Interviewer: The target is the DNA starvation/stationary phase protection protein Dps, from unclassified Euryarchaeota.

Target sequence: MGGFMERAKRRKEGAALNRNVQERLVRGLNLNLANMTSMATAYKQAHWNLQGPGFAQLHELFDRFADQTREYADLVAERAVQLHGTSHGTIEGAVKETTLSPFPLDEHRQDVLLAALVERASAAIAEIRGGIDASEEDLPTQDVYIEIARGLEKQEWMLRSHLTG

Starting minibinder: NKRLKEALREYAKYAAEQLISKIKNGYSIGNPEHQFARVLRYASKKTLKKMLKELKKYKTPEAKKLYKILKKVLKNQ

Co-folded model of the target and the binder:
Amino acid sequence: MGGFMERAKRRKEGAALNRNVQERLVRGLNLNLANMTSMATAYKQAHWNLQGPGFAQLHELFDRFADQTREYADLVAERAVQLHGTSHGTIEGAVKETTLSPFPLDEHRQDVLLAALVERASAAIAEIRGGIDASEEDLPTQDVYIEIARGLEKQEWMLRSHLTG
Amino acid sequence: NKRLKEALREYAKYAAEQLISKIKNGYSIGNPEHQFARVLRYASKKTLKKMLKELKKYKTPEAKKLYKILKKVLKNQ
Repeated sequence: MGGFMERAKRRKEGAALNRNVQERLVRGLNLNLANMTSMATAYKQAHWNLQGPGFAQLHELFDRFADQTREYADLVAERAVQLHGTSHGTIEGAVKETTLSPFPLDEHRQDVLLAALVERASAAIAEIRGGIDASEEDLPTQDVYIEIARGLEKQEWMLRSHLTG
Repeated sequence: NKRLKEALREYAKYAAEQLISKIKNGYSIGNPEHQFARVLRYASKKTLKKMLKELKKYKTPEAKKLYKILKKVLKNQ
């Protein structure tokens, strides 16, 4: 009873989602967790160090975007666990796995901080949209990616708008 | 957008300087194909060539990896 039935259950669960697909989805969710973690800390860094004519507005905007991005980190982390994986949300993991370029530490110039945030948001959006494409076999995971894509694309649009003209 | 392009060039210059500093001081540069290739596309040819010249001074595996990536980035400009 025990060993055979337990192995049959594991095969059925893997066959239902396909183990290869499940593992790929979890890896993608953890990559995006690293990116959301990296983005959130960069928004706080910019929030603390920003100087310039847009200070009052951007100080608040960056803080709001940091909060939104941490909520997105939570979405991908919890989805990975719901798919029977493990979320990898440590600082050490984010440093190792993120696809985002380093954020300037000693930068106060509004335009440079904005450009860095735009480039990093664009890179994060590319990974999220890759997740949409990779998750067609699991619509609830795809729906998580679509929500985040809409949110990040709005962030990028608002950031770019400060650099027009 | 001229303003955005100028700011991205400044950011790319920062990223290039950080990478060289890490190589010089023996620090890890992570996975440079993931973390730097996108931003280095905005770097000037002058910045990229300066990086290549500096990287020739180092024989570490990380310096060699970065050198190959920069050659590819420069070739595609």

Designer: All structures and binding effects here are predicted by computation rather than measured.

Interviewer: What do the binder swaps Y14->I + I29->V do?

Designer: Predicted affinity is much higher, making this mutant the parent for further swaps. In helix 1, I14 still rests against target P104 but lacks tyrosine's hydrogen bond to the target's L105 backbone. Binder Q18 now bonds to the backbone at target F103 and L105, perhaps because the smaller neighbor leaves room. Loop position 29 makes no lasting contact, though its contribution can't be separated.

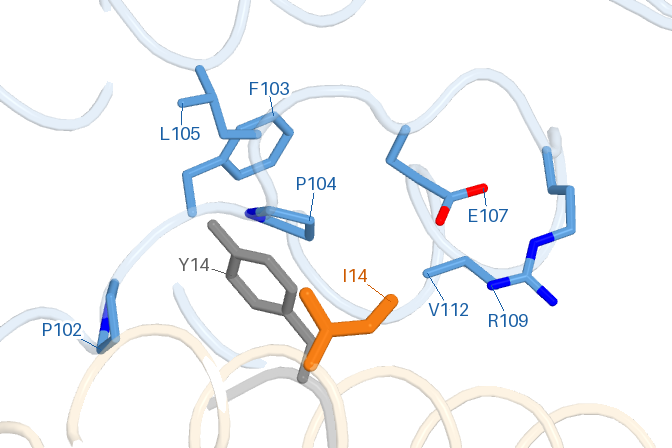
Y14->I near target F103, P104 and L105, with the old side chain gray, the new one orange and target residues blue. The close-ups each come from a single predicted structure, whose polar contacts are dashed; the text counts only contacts that most of the models share.

Interviewer: And E10->N + Y11->D, in helix 1?

Designer: Computed binding drops sharply, and the binder can't be placed reliably. The parent's E10 forms a salt bridge with target R109, while its Y11 lies against target P104, A116 and E119. Losing that charge pair and putting an acid near another acid could both hurt.

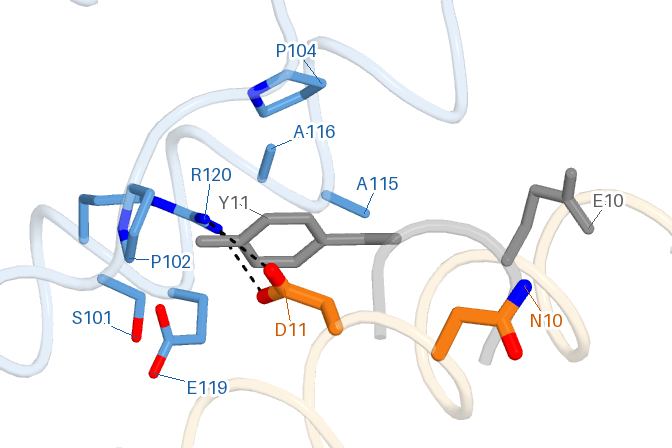
E10->N + Y11->D with target P102, P104, A116 and E119.

Interviewer: What about L8->V + Y42->V?

Designer: The modelled interface deteriorates. Leucine in helix 1 reaches target A115 and E119, whereas valine only grazes A115. Position 42, in helix 2, loses just a faint touch on target E119, so shortening L8 seems the likelier cause.

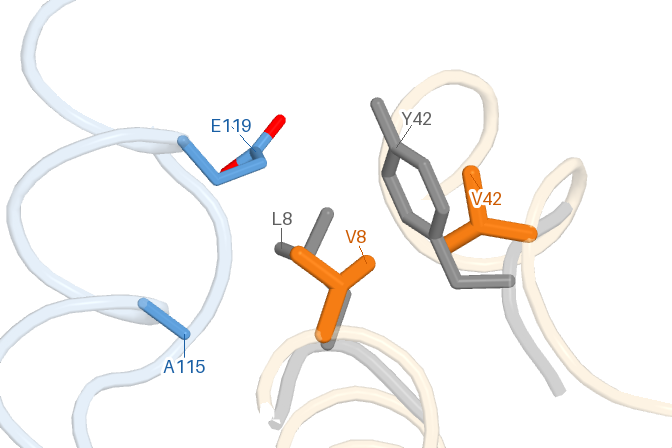
L8->V + Y42->V beside target A115 and E119.

Interviewer: How does N1->Q + I14->V fare?

Designer: Predicted affinity is essentially unchanged, so the parent stays. Valine still meets target P104. The binder's first residue loses its hydrogen bond to the target's L163 backbone, suggesting that bond is dispensable here.

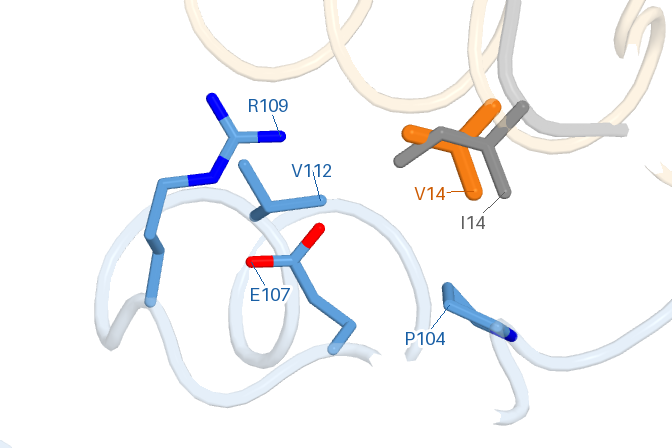
I14->V with target P104, R109 and V112.

Interviewer: And N1->L + L4->V?

Designer: Computed binding goes down. Leucine's side chain can't hydrogen-bond to target L163, and V4 in helix 1 contacts that residue instead of target A115. Binder R3 also loses touch with target L163. Since the previous mutant tolerates losing the bond, altered packing may matter more.

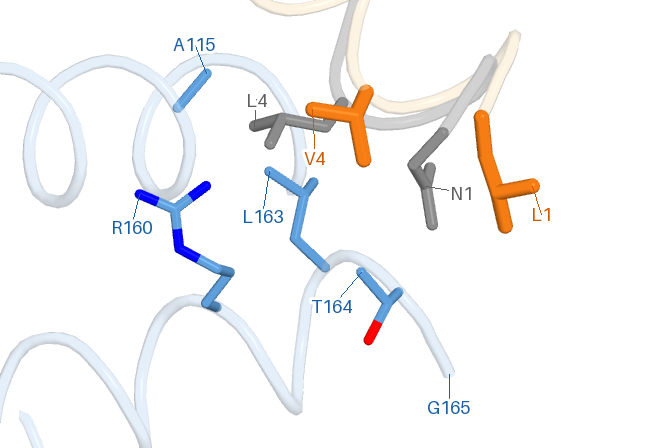
N1->L + L4->V near target A115 and L163.

Interviewer: What happens with Y11->M + Q35->T?

Designer: The modelled interface deteriorates badly. Methionine keeps only target A116, giving up tyrosine's broad contact and its hydrogen bond to the target's P102 backbone. In helix 2, the shorter T35 still touches target T99, but the bonds to target T98 and S101 disappear. Both helices seem to lose their hold.

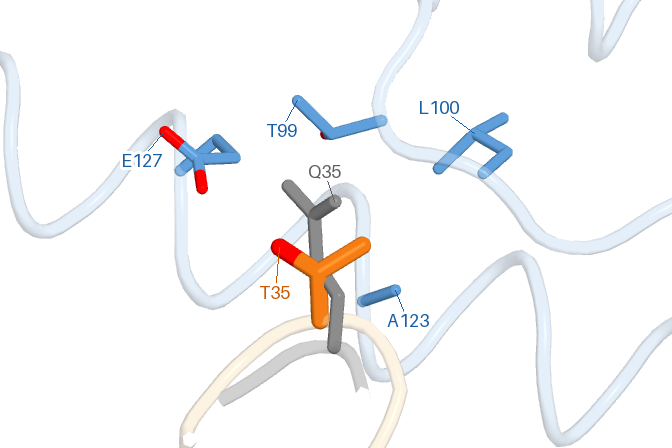
Q35->T near target T99 and L100, with the old binder laid onto the new pose.

Interviewer: And R3->H + Q35->Y?

Designer: Predicted affinity is lower. H3 stays against target L163 but, being shorter and mostly neutral, forms no salt bridge with target D111. Y35 leans on target S101 and P102 without glutamine's hydrogen bonds. Packing apparently doesn't repay those polar losses.

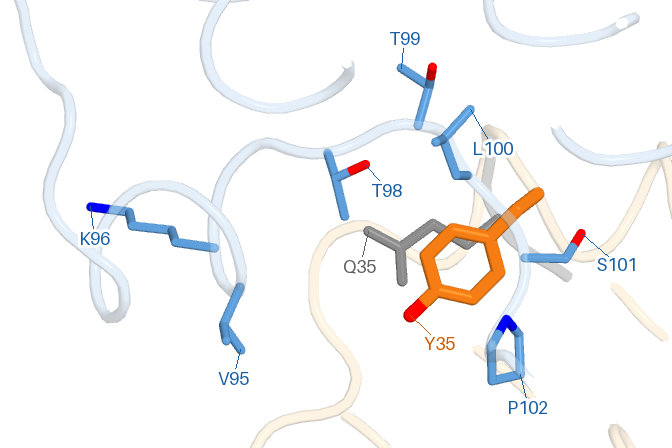
Q35->Y with target T98, T99, S101 and P102.

Interviewer: What about H34->K + R38->N + Y42->I, all in helix 2?

Designer: Computed binding holds level, and the parent stays. K34 touches target T99 as histidine does, and position 42 remains marginal. N38 loses arginine's salt bridge with target E119 and its bond to the target's T99 backbone. Either these matter little or the other swaps compensate.

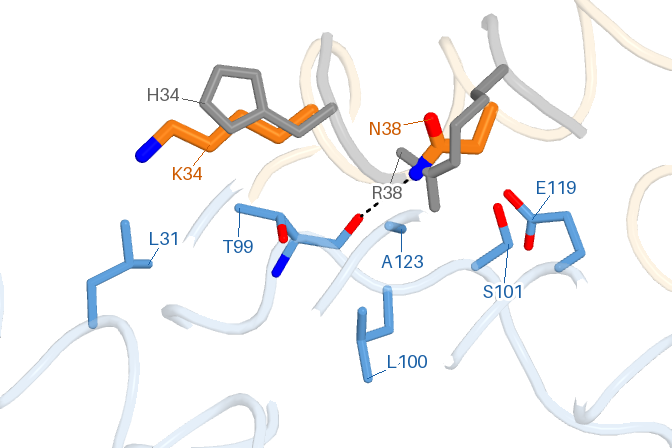
H34->K + R38->N near target T99, E119 and A123.

Interviewer: And Y11->F + A15->L?

Designer: The modelled interface deteriorates. F11 keeps target P104 and A116 but has no hydroxyl for the target's P102 backbone. L15, also in helix 1, sits more firmly against target P102, yet binder Q18 loses its bond to target F103. The missing hydroxyl or the added bulk could be responsible.

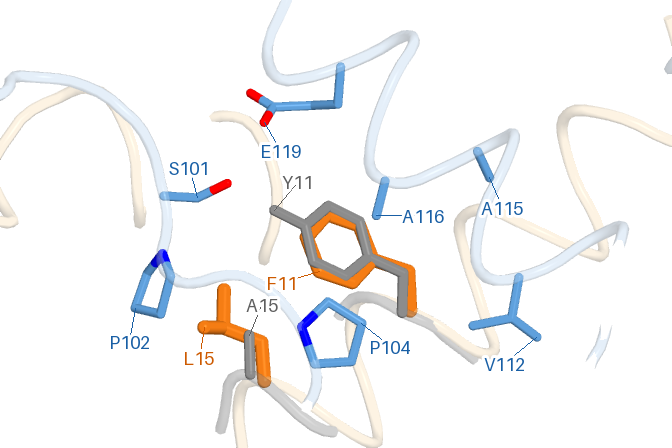
Y11->F + A15->L with target P102, P104 and A116.

Interviewer: What comes of A7->Y + N31->H + V39->N?

Designer: Predicted affinity is far lower, with no dependable binding arrangement. In the parent, A7 of helix 1 nestles against target D111, loop residue N31 brushes target K96, and V39 of helix 2 meets target S101. Crowding at position 7 is plausible, but the cause is unresolved.

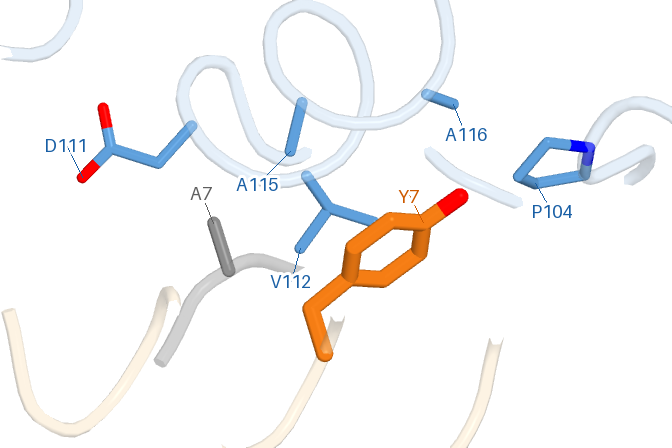
A7->Y near target D111, V112 and A115.

Interviewer: And N1->S + H34->K + L74->I?

Designer: Computed binding goes up, and this becomes the parent. Serine preserves the hydrogen bond to target L163, lysine keeps target T99, and position 74 in helix 4 stays out of the interface. These unchanged contacts don't explain the gain.

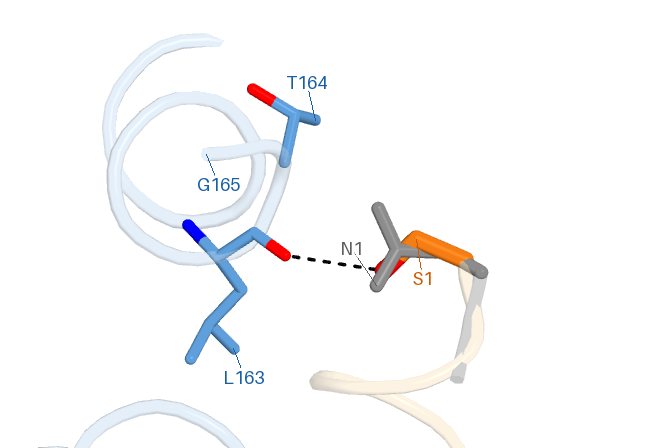
N1->S beside target L163, T164 and G165.

Interviewer: How about V39->I + K46->E + K75->R?

Designer: The modelled interface is about as good, so the swaps aren't kept. The longer I39 reaches target E119 as well as S101, while binder R38 leaves target A123, possibly an even trade. Positions 46 and 75, in helices 3 and 4, make no persistent target contact.

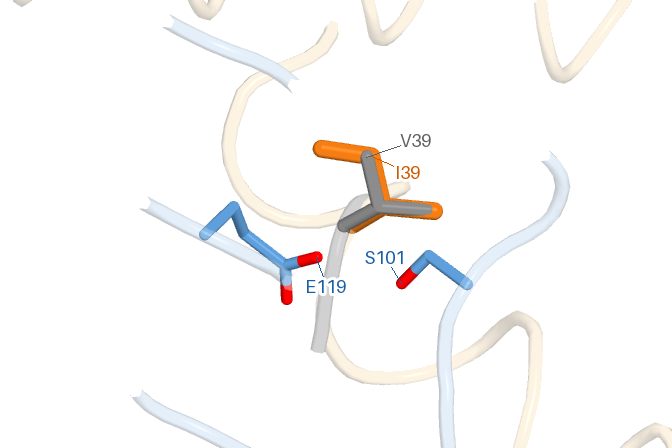
V39->I with target S101 and E119.

Interviewer: And E10->D + V39->P?

Designer: Predicted affinity is lower. Aspartate retains the salt bridge with target R109, but the shorter side chain no longer lies against it or target V112. P39 still meets target S101, though proline may strain helix 2.

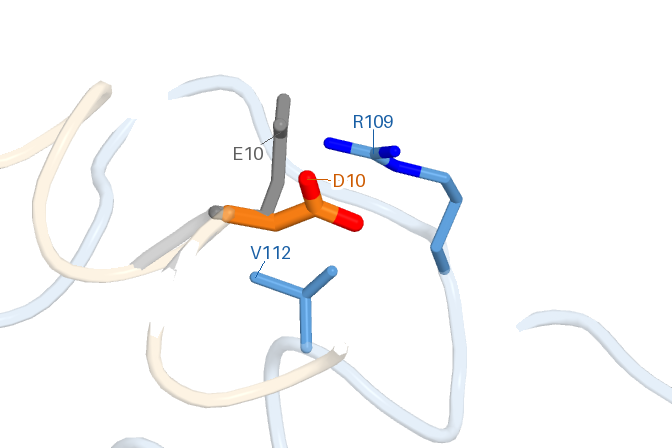
E10->D with target R109 and V112.

Interviewer: What does Q18->E + Y42->L do?

Designer: The modelled interface improves, giving a new parent. E18 in helix 1 keeps the bond to target L105, drops the one to target F103, and takes over target P104 from binder I14. A carboxylate is well suited to accepting a backbone hydrogen bond. L42 only skims target E119, while binder N31 and K34 engage target K96 and E97. The binder may settle differently, and neither swap can take sole credit.

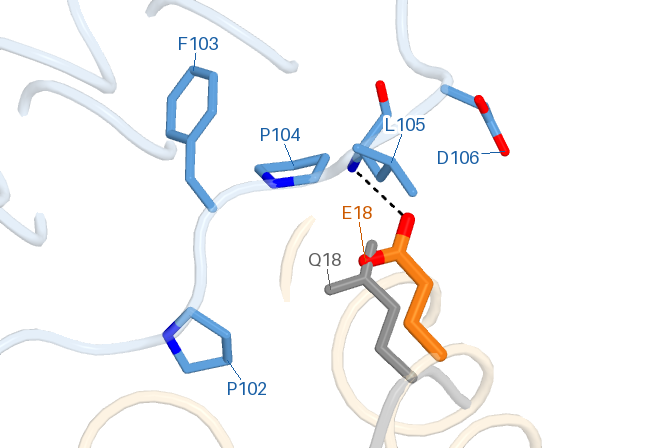
Q18->E beside target F103, P104 and L105.

Interviewer: And R3->F + A7->Y?

Designer: Computed binding goes down. F3 forfeits the salt bridge with target D111, and binder S1 loses its bond to target L163. Y7 does fit here, touching both target residues and hydrogen-bonding to D111, but that apparently doesn't compensate.

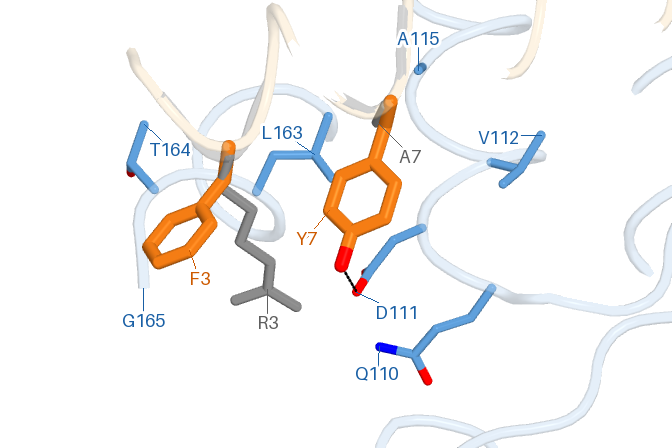
R3->F + A7->Y near target D111 and L163.

Interviewer: What about Y11->W + R38->P?

Designer: Predicted affinity is much lower. Tryptophan keeps tyrosine's contacts and adds target S101 and R120, yet binder E18 and N31 lose their hydrogen bonds to the target. P38 abandons target E119 and A123. Since asparagine is tolerated there, helix distortion by proline or displacement by the larger ring seems likelier than the lost charge alone.

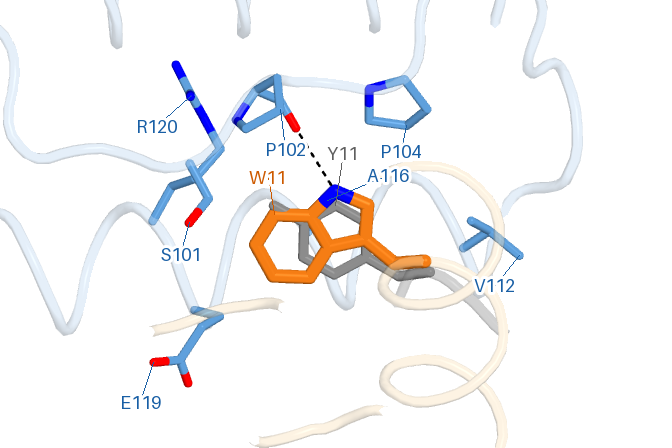
Y11->W with target P102, P104, E119 and R120.

Interviewer: And L8->G + Y11->M + V39->A?

Designer: Computed binding falls steeply. G8 and A39 scarcely reach target A115 and S101, respectively. M11 touches target A116 and E119 but misses P102 and P104, and binder E18 and N31 again lose their bonds. Thinner packing probably loosens the fit, and glycine may also weaken helix 1.

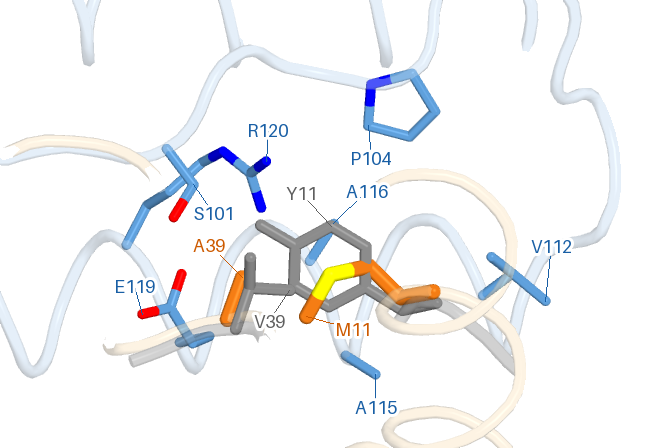
Y11->M + V39->A near target S101, P104, A116 and E119.

Interviewer: Which design comes out best overall?

Designer: The one carrying N1->S + Y14->I + Q18->E + I29->V + H34->K + Y42->L + L74->I. Its predicted affinity is far higher than the starting design's, and its interface is modelled with confidence.

Final sequence: SKRLKEALREYAKIAAEELISKIKNGYSVGNPEKQFARVLRLASKKTLKKMLKELKKYKTPEAKKLYKILKKVIKNQ

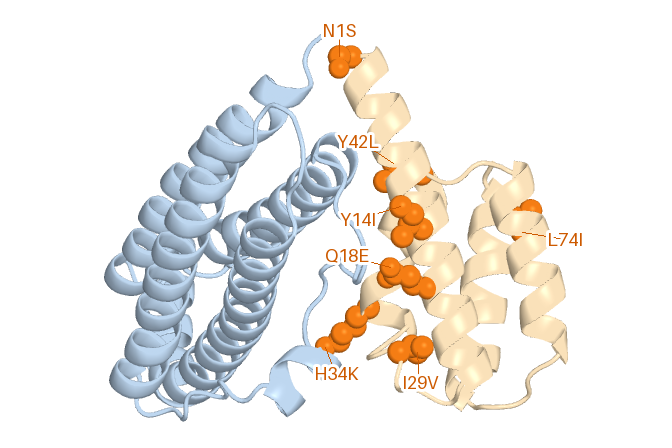
The whole final complex, with the target pale blue, the binder pale orange and side chains that differ from the start as orange spheres.

Interviewer: What does this target want from a binder?

Designer: The predictions favor a tyrosine at binder position 11, its ring against target P104, A116 and E119 and its hydroxyl at the P102 backbone. Every mutant replacing it has lower computed binding, though each carries other swaps too. Along helix 1, they favor R3 and E10 to pair with target D111 and R109, leucines at 4 and 8 for target L163 and A115, and a small residue at 7. An aliphatic residue at 14 goes well with a hydrogen-bond acceptor at 18 for the target's L105 backbone.

On the other side, binder N31 and Q35 supply polar groups for the backbone around target V95 to T98, and K34 pairs with target E97. Binder F36 covers target P102, while valine or isoleucine at 39 suits target S101. Binder R38 pairs with target E119 but appears replaceable. The predictions argue against shortening the leucines, removing the charges at 3 and 10, or putting proline or glycine into the contacting helices.